# Mutating a minibinder against a FeoC domain protein

The target was the transcriptional regulator HTH-type FeoC domain-containing protein from Alteromonadaceae, or possibly one domain of it.

Target sequence: MILQALKSYIEENPGVLLNQVAKHFSLSDDAALAMLQPWVKRHKLRVVKLGSCNKGCGCSASEEQWQLYWQNDNSIGVTC

Starting binder sequence: SQAEREFLRIIARARAMGARRWIERFILAIMEYVRGYSRREQIRMAREIVEEFLAEEDLSERDRRILRRILRMFEELEANQ

This is the structural model for those sequences.
Amino acid sequence: MILQALKSYIEENPGVLLNQVAKHFSLSDDAALAMLQPWVKRHKLRVVKLGSCNKGCGCSASEEQWQLYWQNDNSIGVTC
Amino acid sequence: SQAEREFLRIIARARAMGARRWIERFILAIMEYVRGYSRREQIRMAREIVEEFLAEEDLSERDRRILRRILRMFEELEANQ
Repeated sequence: MILQALKSYIEENPGVLLNQVAKHFSLSDDAALAMLQPWVKRHKLRVVKLGSCNKGCGCSASEEQWQLYWQNDNSIGVTC
Repeated sequence: SQAEREFLRIIARARAMGARRWIERFILAIMEYVRGYSRREQIRMAREIVEEFLAEEDLSERDRRILRRILRMFEELEANQ
């Protein structure tokens, strides 16, 4: 189903971008994130922001690149 | 659409029951995902997705209770088609 498909896709593609996941499943970035949010909240899924937008904190999510990693003991040492 | 109104009605009821914001957004995301299918299919798919999510671990008892009630609302809609 969609939830297992999302999980499997991210597990199989460490570092996949949120917008790639959204496009793959025909969702907006916001909808894709909403389906993933319970895992983010429980630290099962790590979200890593790539770069910063030109407009400071007011950028839309569609222009930001967010990498996704399924959380485990060898997760990325993210400093942000 | 008719299905969209049913989804929004369920979201409103979930909010009244104390659903956290992420649950509301989760139901909205389901609505977007199933967009384009018939009303019957949208409700069936939504029921299946909520069932799948309840099978996942890492939910608080409060959130699980609310999601089970949401599941029942979709089941009732499906039965009344």

All structures, and every verdict on whether a mutation helped, hurt or preserved binding, were computed rather than measured.

## Trial 1: Arg20→Lys and Ile30→Met

In the starting binder, the first template, loop residue Arg20 lay near the like-charged target Lys41, while Ile30 in helix 2 grazed target Met35. The double mutant performed on a par with the template in silico and was not kept. Lys20 retained the positive charge near Lys41 and Met30 remained peripheral, so the chemistry probably changed too little to matter. Binder Trp22 gained packing on Lys41 without evident benefit.

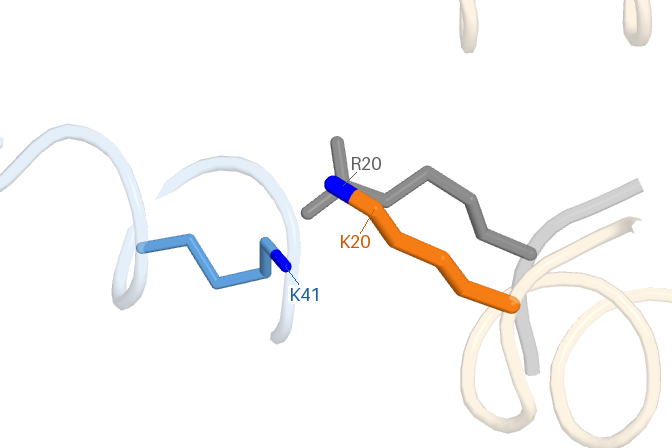
Arg20→Lys beside target Lys41, with the old side chain in gray, the new one in orange and the target residue in blue. Dashes in these pictures mark polar contacts in a single prediction; a bond that most other predictions lack is treated as absent in the text.

## Trial 2: Val34→Thr and Asp58→Gly

Val34 in helix 2 had no lasting target contact, whereas loop residue Asp58 rested against target Arg42 and hydrogen-bonded to it through the binder backbone. Predicted binding held steady, and the template stayed. Gly58 only brushed Arg42, and binder Trp22 again picked up target Lys41. The Asp58 contacts apparently contributed little, or their loss was offset.

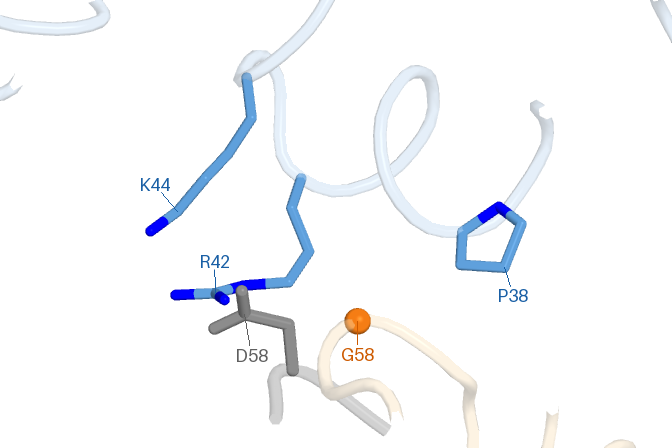
Asp58→Gly with target Pro38, Arg42 and Lys44.

## Trial 3: Ala29→Phe and Glu32→Phe

Both mutations fell in helix 2, where Ala29 nestled against target Ala31 and Met35, and Glu32 hydrogen-bonded to the backbone and side chain of target Ser28. By the model, this variant was far less likely to bind, and it was discarded. It could not be placed reliably on the target, leaving its contacts unknown. A ring at position 29 may have crowded a tight spot, and phenylalanine at 32 could not supply glutamate's hydrogen bonds. Either could have been responsible.

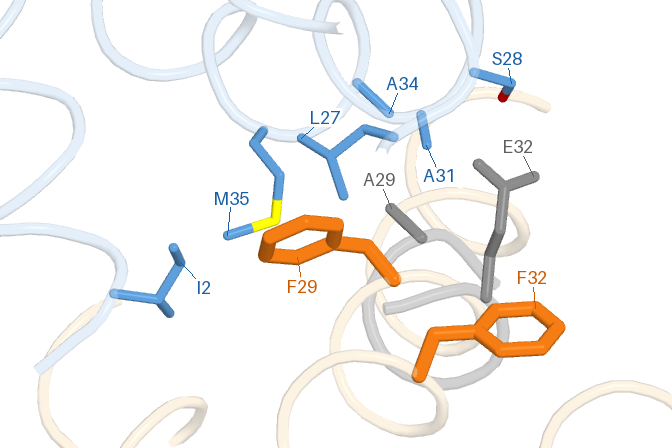
Ala29→Phe and Glu32→Phe among target residues including Ser28, Ala31 and Met35.

## Trial 4: Arg25→Lys and Ile30→Thr

Arg25 in helix 2 made glancing contact with target Asp30 and Ala34, as binder Ile30 did with target Met35. The modelled interface neither improved nor deteriorated appreciably, so the template was retained. Lys25 still skimmed Ala34, and Thr30 skimmed Met35. Position 30 had now accepted both methionine and a small polar residue, suggesting a minor role.

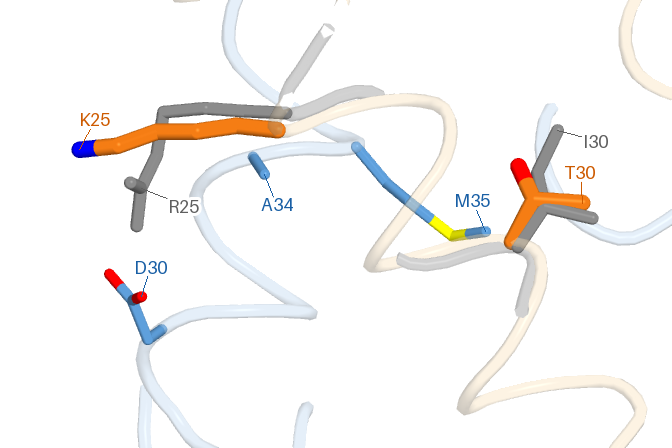
Arg25→Lys and Ile30→Thr with target Asp30, Ala34 and Met35.

## Trial 5: Arg25→Pro

This single mutation replaced the helix 2 arginine that lightly touched target Asp30 and Ala34. The variant roughly matched the template in silico and was not adopted. Pro25 kept a faint contact with Ala34, so a positive charge seemed unnecessary here. Proline often disrupts helices, but may have been tolerated because it sat near the start of this one.

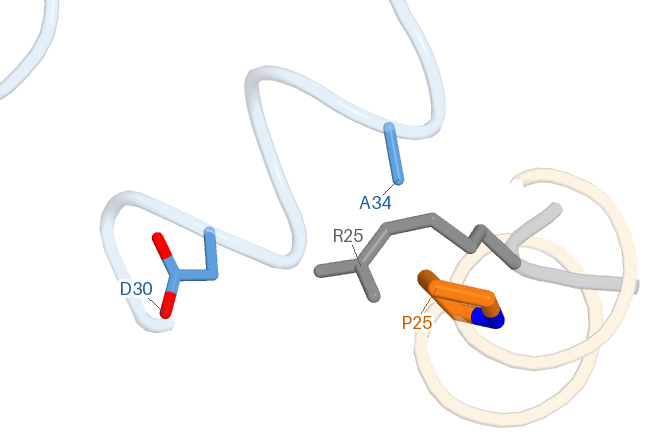
Arg25→Pro near target Asp30 and Ala34.

## Trial 6: Asp58→Ala and Leu59→Glu

In the binder loop, Asp58 leaned on target Arg42 and formed a backbone hydrogen bond with it, while Leu59 scarcely reached it. Together the mutations were predicted to boost binding, and the variant became the template. Ala58 only grazed Arg42, and Glu59 grazed Arg42 and target Pro38, so the contacts did not explain the gain. Moving the negative charge along the loop may have suited this basic patch, but neither mutation was tested alone.

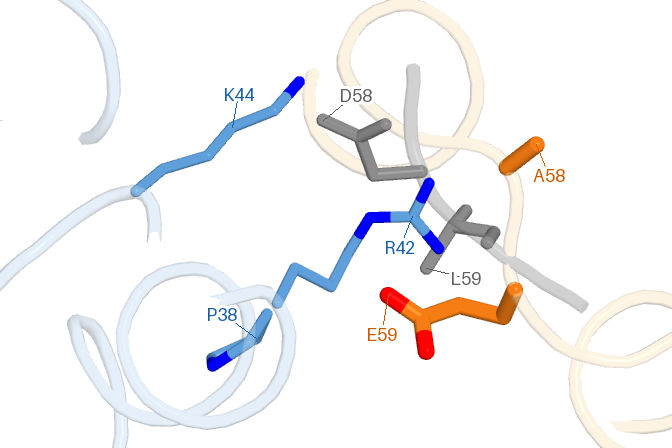
Asp58→Ala and Leu59→Glu with target Pro38, Arg42 and Lys44.

## Trial 7: Ala29→Trp and Glu59→Gln

Ala29 in helix 2 sat against target Ala31 and Met35, and loop residue Glu59 brushed target Pro38 and Arg42. The variant underperformed the template by a wide margin in silico and was dropped. No dependable binding arrangement emerged. Tryptophan's bulk, where a methyl group had fitted, seemed the likelier cause, although the loop lost a charge at the same time.

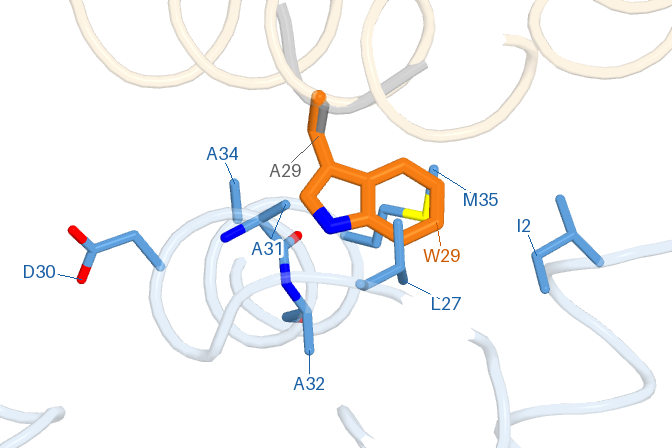
Ala29→Trp, overlaid on the template's pose, with target residues including Leu27, Ala31 and Met35.

## Trial 8: Glu57→Ala

Loop residue Glu57 had only marginal contact with target Arg42. With alanine there, the binder was about as likely to bind, by the model, and the template stood. Ala57 lightly touched target Pro38 and Arg42, while binder Phe26 lost its packing on target Met35. Any attraction between Glu57 and Arg42 was probably dispensable.

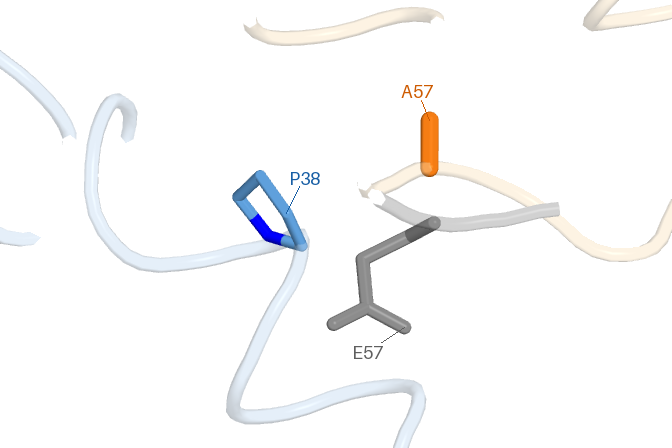
Glu57→Ala near target Pro38, with the template overlaid on the variant's pose.

## Trial 9: Trp22→Lys and Ala29→Leu

Within helix 2, Trp22 lay against target Lys41, and Ala29 against target Ala31 and Met35. The modelled interface deteriorated severely, and neither mutation was kept. The binder's placement was too uncertain to assign contacts. Lys22 could have repelled Lys41, but this was also another enlargement of Ala29 accompanied by a large loss. That pattern suggested a size limit, though every enlargement had come with a second mutation.

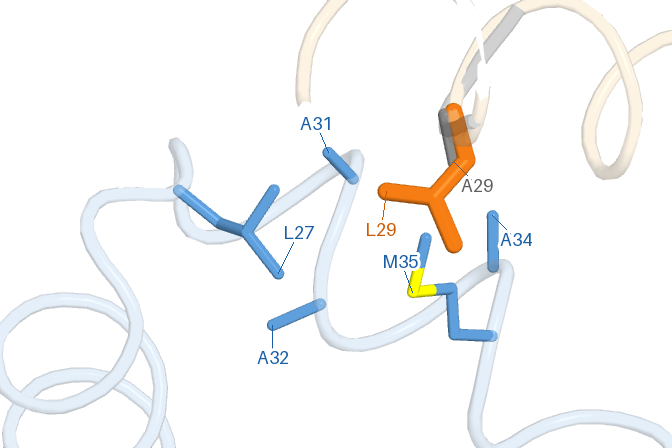
Ala29→Leu, overlaid on the template's pose, with target residues including Ala31, Ala34 and Met35.

## Trial 10: Arg25→Phe and Glu57→Asn

Arg25 in helix 2 just reached target Ala34, and Glu57 in the loop just reached target Arg42. The pair was predicted to diminish binding sharply and was rejected. No trustworthy complex was obtained, and the faint original contacts offered no explanation. Position 25 had accepted lysine and proline, and position 57 alanine, so the trouble presumably came from something introduced, perhaps the aromatic ring.

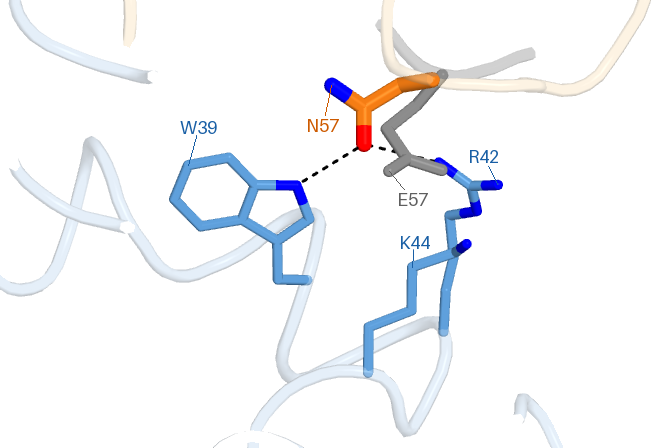
Glu57→Asn with target Trp39, Arg42 and Lys44.

## Trial 11: Ile49→Thr and Glu57→Asp

Ile49 in helix 3 pressed against target Ile2, while loop residue Glu57 skimmed target Arg42. This variant outperformed the template in silico and replaced it. Thr49 still met Ile2, Asp57 still skimmed Arg42, and binder Tyr33 lost its packing on target Leu27, none of which accounted for the improvement. Threonine is branched like isoleucine and has a methyl group, which probably preserved the Ile2 contact. Credit could not be divided between the mutations.

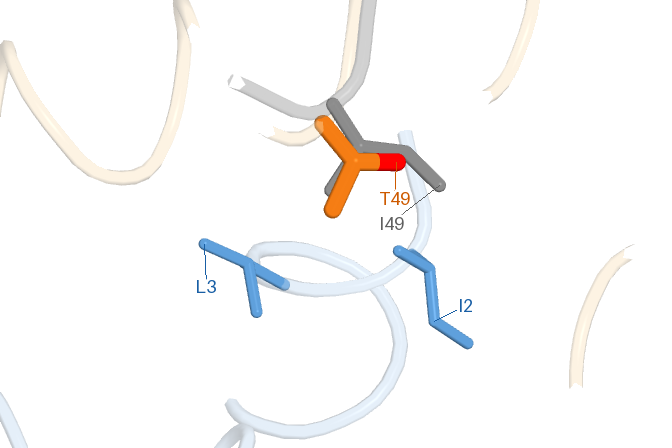
Ile49→Thr beside target Ile2 and Leu3.

## Trial 12: Glu32→Asp and Asp57→Tyr

Glu32 in helix 2 hydrogen-bonded to both the backbone and the side chain of target Ser28, and loop residue Asp57 lay at the fringe of target Arg42. The model rated the variant less likely to bind, so it was set aside.

Asp32 kept only the bond to the Ser28 backbone. Tyr57 settled against target Leu3 and Trp39, and binder Tyr33 regained target Leu27, but binder Glu56 lost target Trp39 and binder Ala58 lost target Pro38. The shorter acid may have fitted Ser28 less well, or the tyrosine may have displaced its loop neighbours.

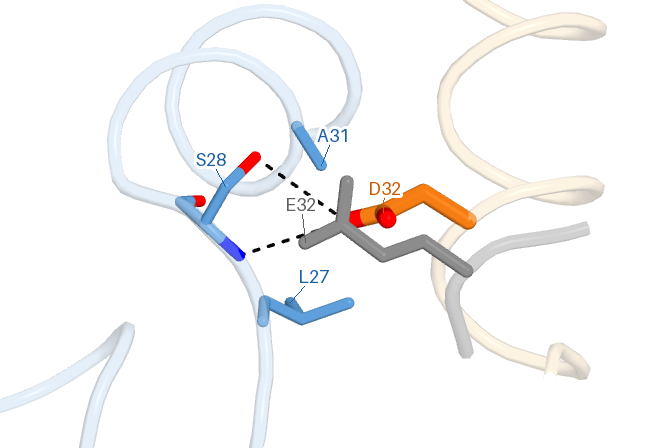
Glu32→Asp with target Leu27, Ser28 and Ala31.

## Trial 13: Glu52→Trp and Glu56→Phe

Glu52 in helix 3 lay against target Met1 and Leu3 and hydrogen-bonded to the backbone of Leu3 and Gln4. Loop residue Glu56 contacted target Pro38 and Trp39, hydrogen-bonding to Trp39 and, through its own backbone, to target Arg42. With both aromatics in place, the modelled interface deteriorated, and the template was unchanged.

Trp52 packed against target Leu3, Gln4 and Trp39, and Phe56 against target Trp39 and Trp70, but the hydrogen bonds were gone. Binder Trp22, Phe26 and Tyr33 gained packing, while Ala58 lost it. A carboxylate suits the exposed backbone amides at the start of a helix, where target Leu3 and Gln4 sat, and nonpolar contact probably could not replace that pairing.

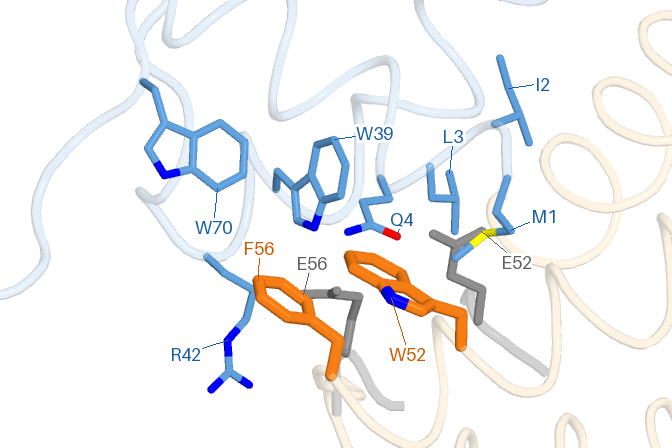
Glu52→Trp and Glu56→Phe with target residues including Leu3, Gln4, Trp39 and Trp70.

## Trial 14: Glu56→Asp and Ala58→Gln

In the loop, Glu56 engaged target Pro38, Trp39 and Arg42, and Ala58 rested on Pro38 and Arg42. Binding was predicted to stay about the same, and the mutations were not carried forward. Asp56 only brushed Trp39 and Arg42, while Gln58 lay against Arg42. The Glu56 contacts thus appeared expendable, pointing toward Glu52 as the more important loss in trial 13.

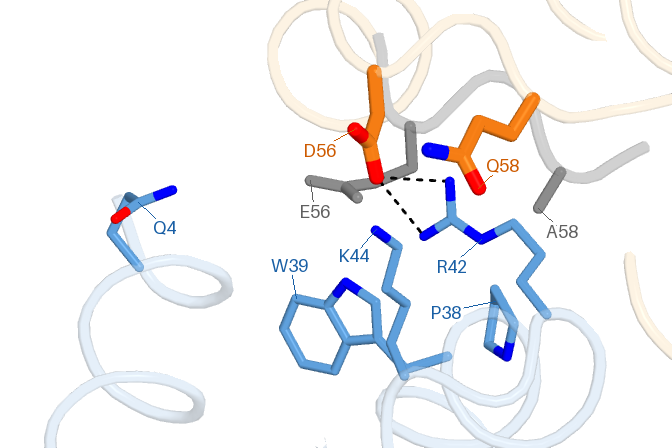
Glu56→Asp and Ala58→Gln with target residues including Pro38, Trp39 and Arg42.

## Trial 15: Glu32→Asp and Glu48→Gln

Glu32 in helix 2 held target Ser28 by hydrogen bonds, and Glu48 in helix 3 leaned on target Met1. In silico, the variant underperformed the template and was discarded.

Asp32 bonded to both the backbone and side chain of Ser28 this time, and also met target Ala31. Gln48 had no stable contact, binder Glu56 lost target Pro38 and Trp39, and binder Tyr33 regained target Leu27. A missing Ser28 bond therefore could not explain both Asp32 results. The shorter side chain may have pulled the binder into a poorer position, though losing the Met1 contact could also have mattered here.

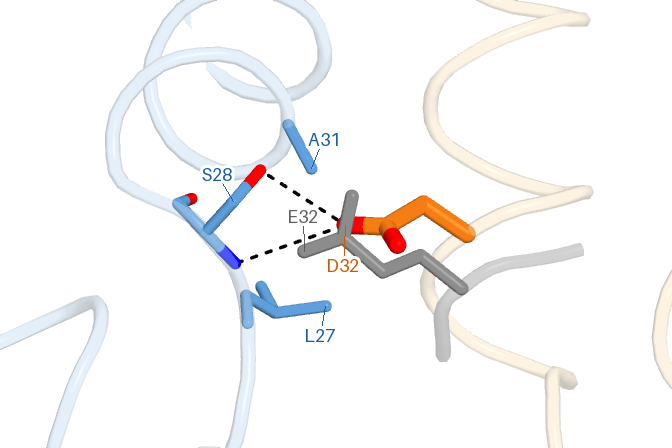
Glu32→Asp alongside target Leu27, Ser28 and Ala31.

## Trial 16: Phe53→Leu

Phe53 in helix 3 contacted target Leu3 and Pro38. This single mutation was predicted to boost binding greatly, and the variant became the template. Leu53 kept Pro38, while binder Phe26 took over the packing on Leu3. Binder Glu56 and Ala58 lost their packing on Pro38, and Glu56 lost its backbone bond to target Arg42. The smaller, still hydrophobic leucine may have let the helices seat more comfortably, outweighing the lost loop contacts.

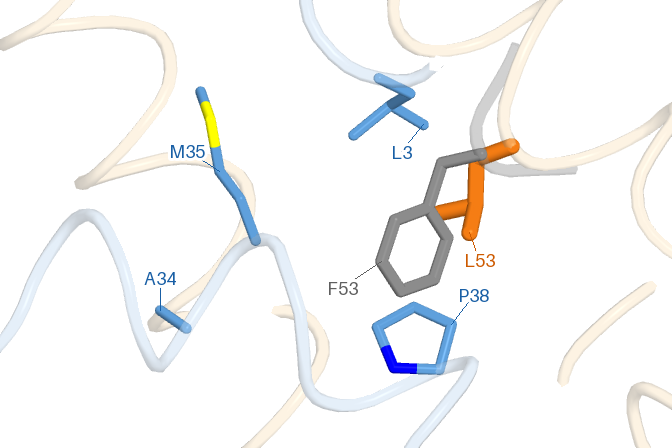
Phe53→Leu with target Leu3, Ala34, Met35 and Pro38.

## Trial 17: Ala58→Gly and Glu59→Phe

Both loop residues had only slight contact with target Arg42. The variant ran level with the template in silico and was not kept. Gly58 remained marginal, Phe59 lay against target Pro38 and Arg42, and binder Tyr33 regained target Leu27. The added packing was either worth little or cancelled by the lost charge and a more flexible loop.

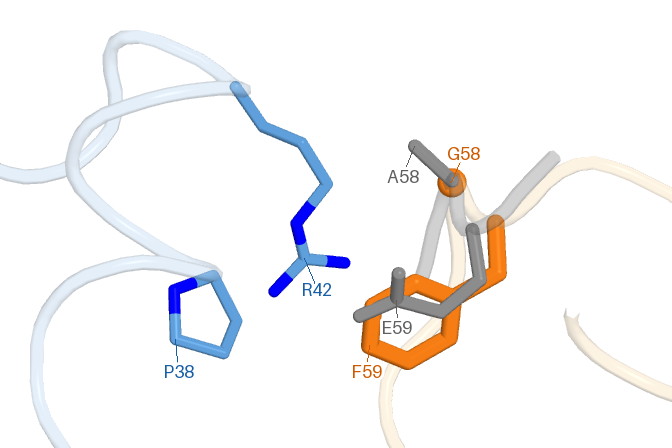
Ala58→Gly and Glu59→Phe with target Pro38 and Arg42.

## Trial 18: Tyr33→His and Ala58→Gly

Tyr33 in helix 2 rested on target Ile2 and Met35, and loop residue Ala58 grazed target Arg42. By the model, the likelihood of binding hardly moved, and the template remained. His33 kept both partners and added target Leu27, Gly58 still grazed Arg42, and binder Glu32 gained packing on target Ala31. A smaller, more polar ring apparently covered this patch equally well.

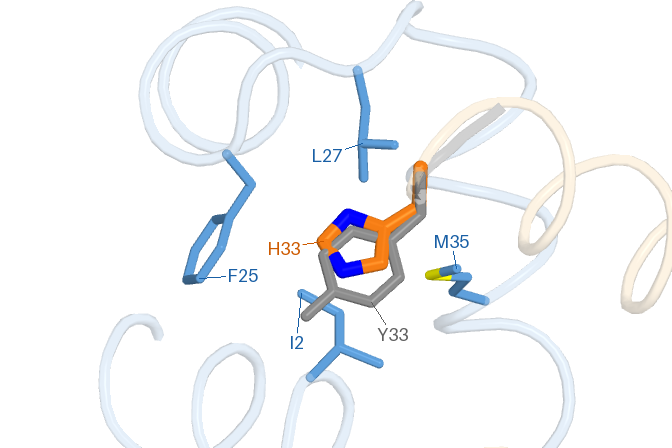
Tyr33→His with target Ile2, Phe25, Leu27 and Met35.

## The final design

The best design came from trial 16 and carried Ile49→Thr, Phe53→Leu, Glu57→Asp, Asp58→Ala and Leu59→Glu. It far outperformed the starting binder in silico, and its interface was predicted with confidence.

Final binder sequence: SQAEREFLRIIARARAMGARRWIERFILAIMEYVRGYSRREQIRMARETVEELLAEDAESERDRRILRRILRMFEELEANQ

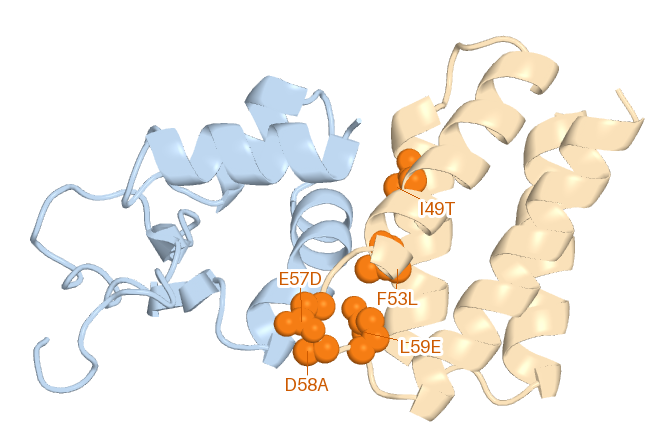
The final complex, with the target in pale blue, the binder in pale orange and side chains that differ from the start as orange spheres.

## What the predictions favored

The predictions favored compact packing over target Ile2, Leu3, Ala31, Met35 and Pro38, supplied by binder Phe26, Ala29, Tyr33, Thr49 and Leu53. Leucine in place of phenylalanine at position 53 was the only gain traced to a single mutation. Position 29 appeared to need a very small side chain, whereas 33 accepted tyrosine or histidine, and 49 isoleucine or threonine. Phe26 was never varied.

Glutamates anchored this patch, with binder Glu32 bonding to target Ser28 and binder Glu52 to the backbone of target Leu3 and Gln4. Binder position 30 and loop positions 56 to 59 tolerated several substitutions, and aromatic packing from that loop never came with a predicted gain.

The predictions argued against enlarging Ala29, shortening Glu32, trading either anchoring glutamate for an aromatic residue and, more tentatively, placing phenylalanine at position 25, although each was tested only alongside another mutation. Overall, they favored a close fit with the glutamate hydrogen bonds intact over added bulk.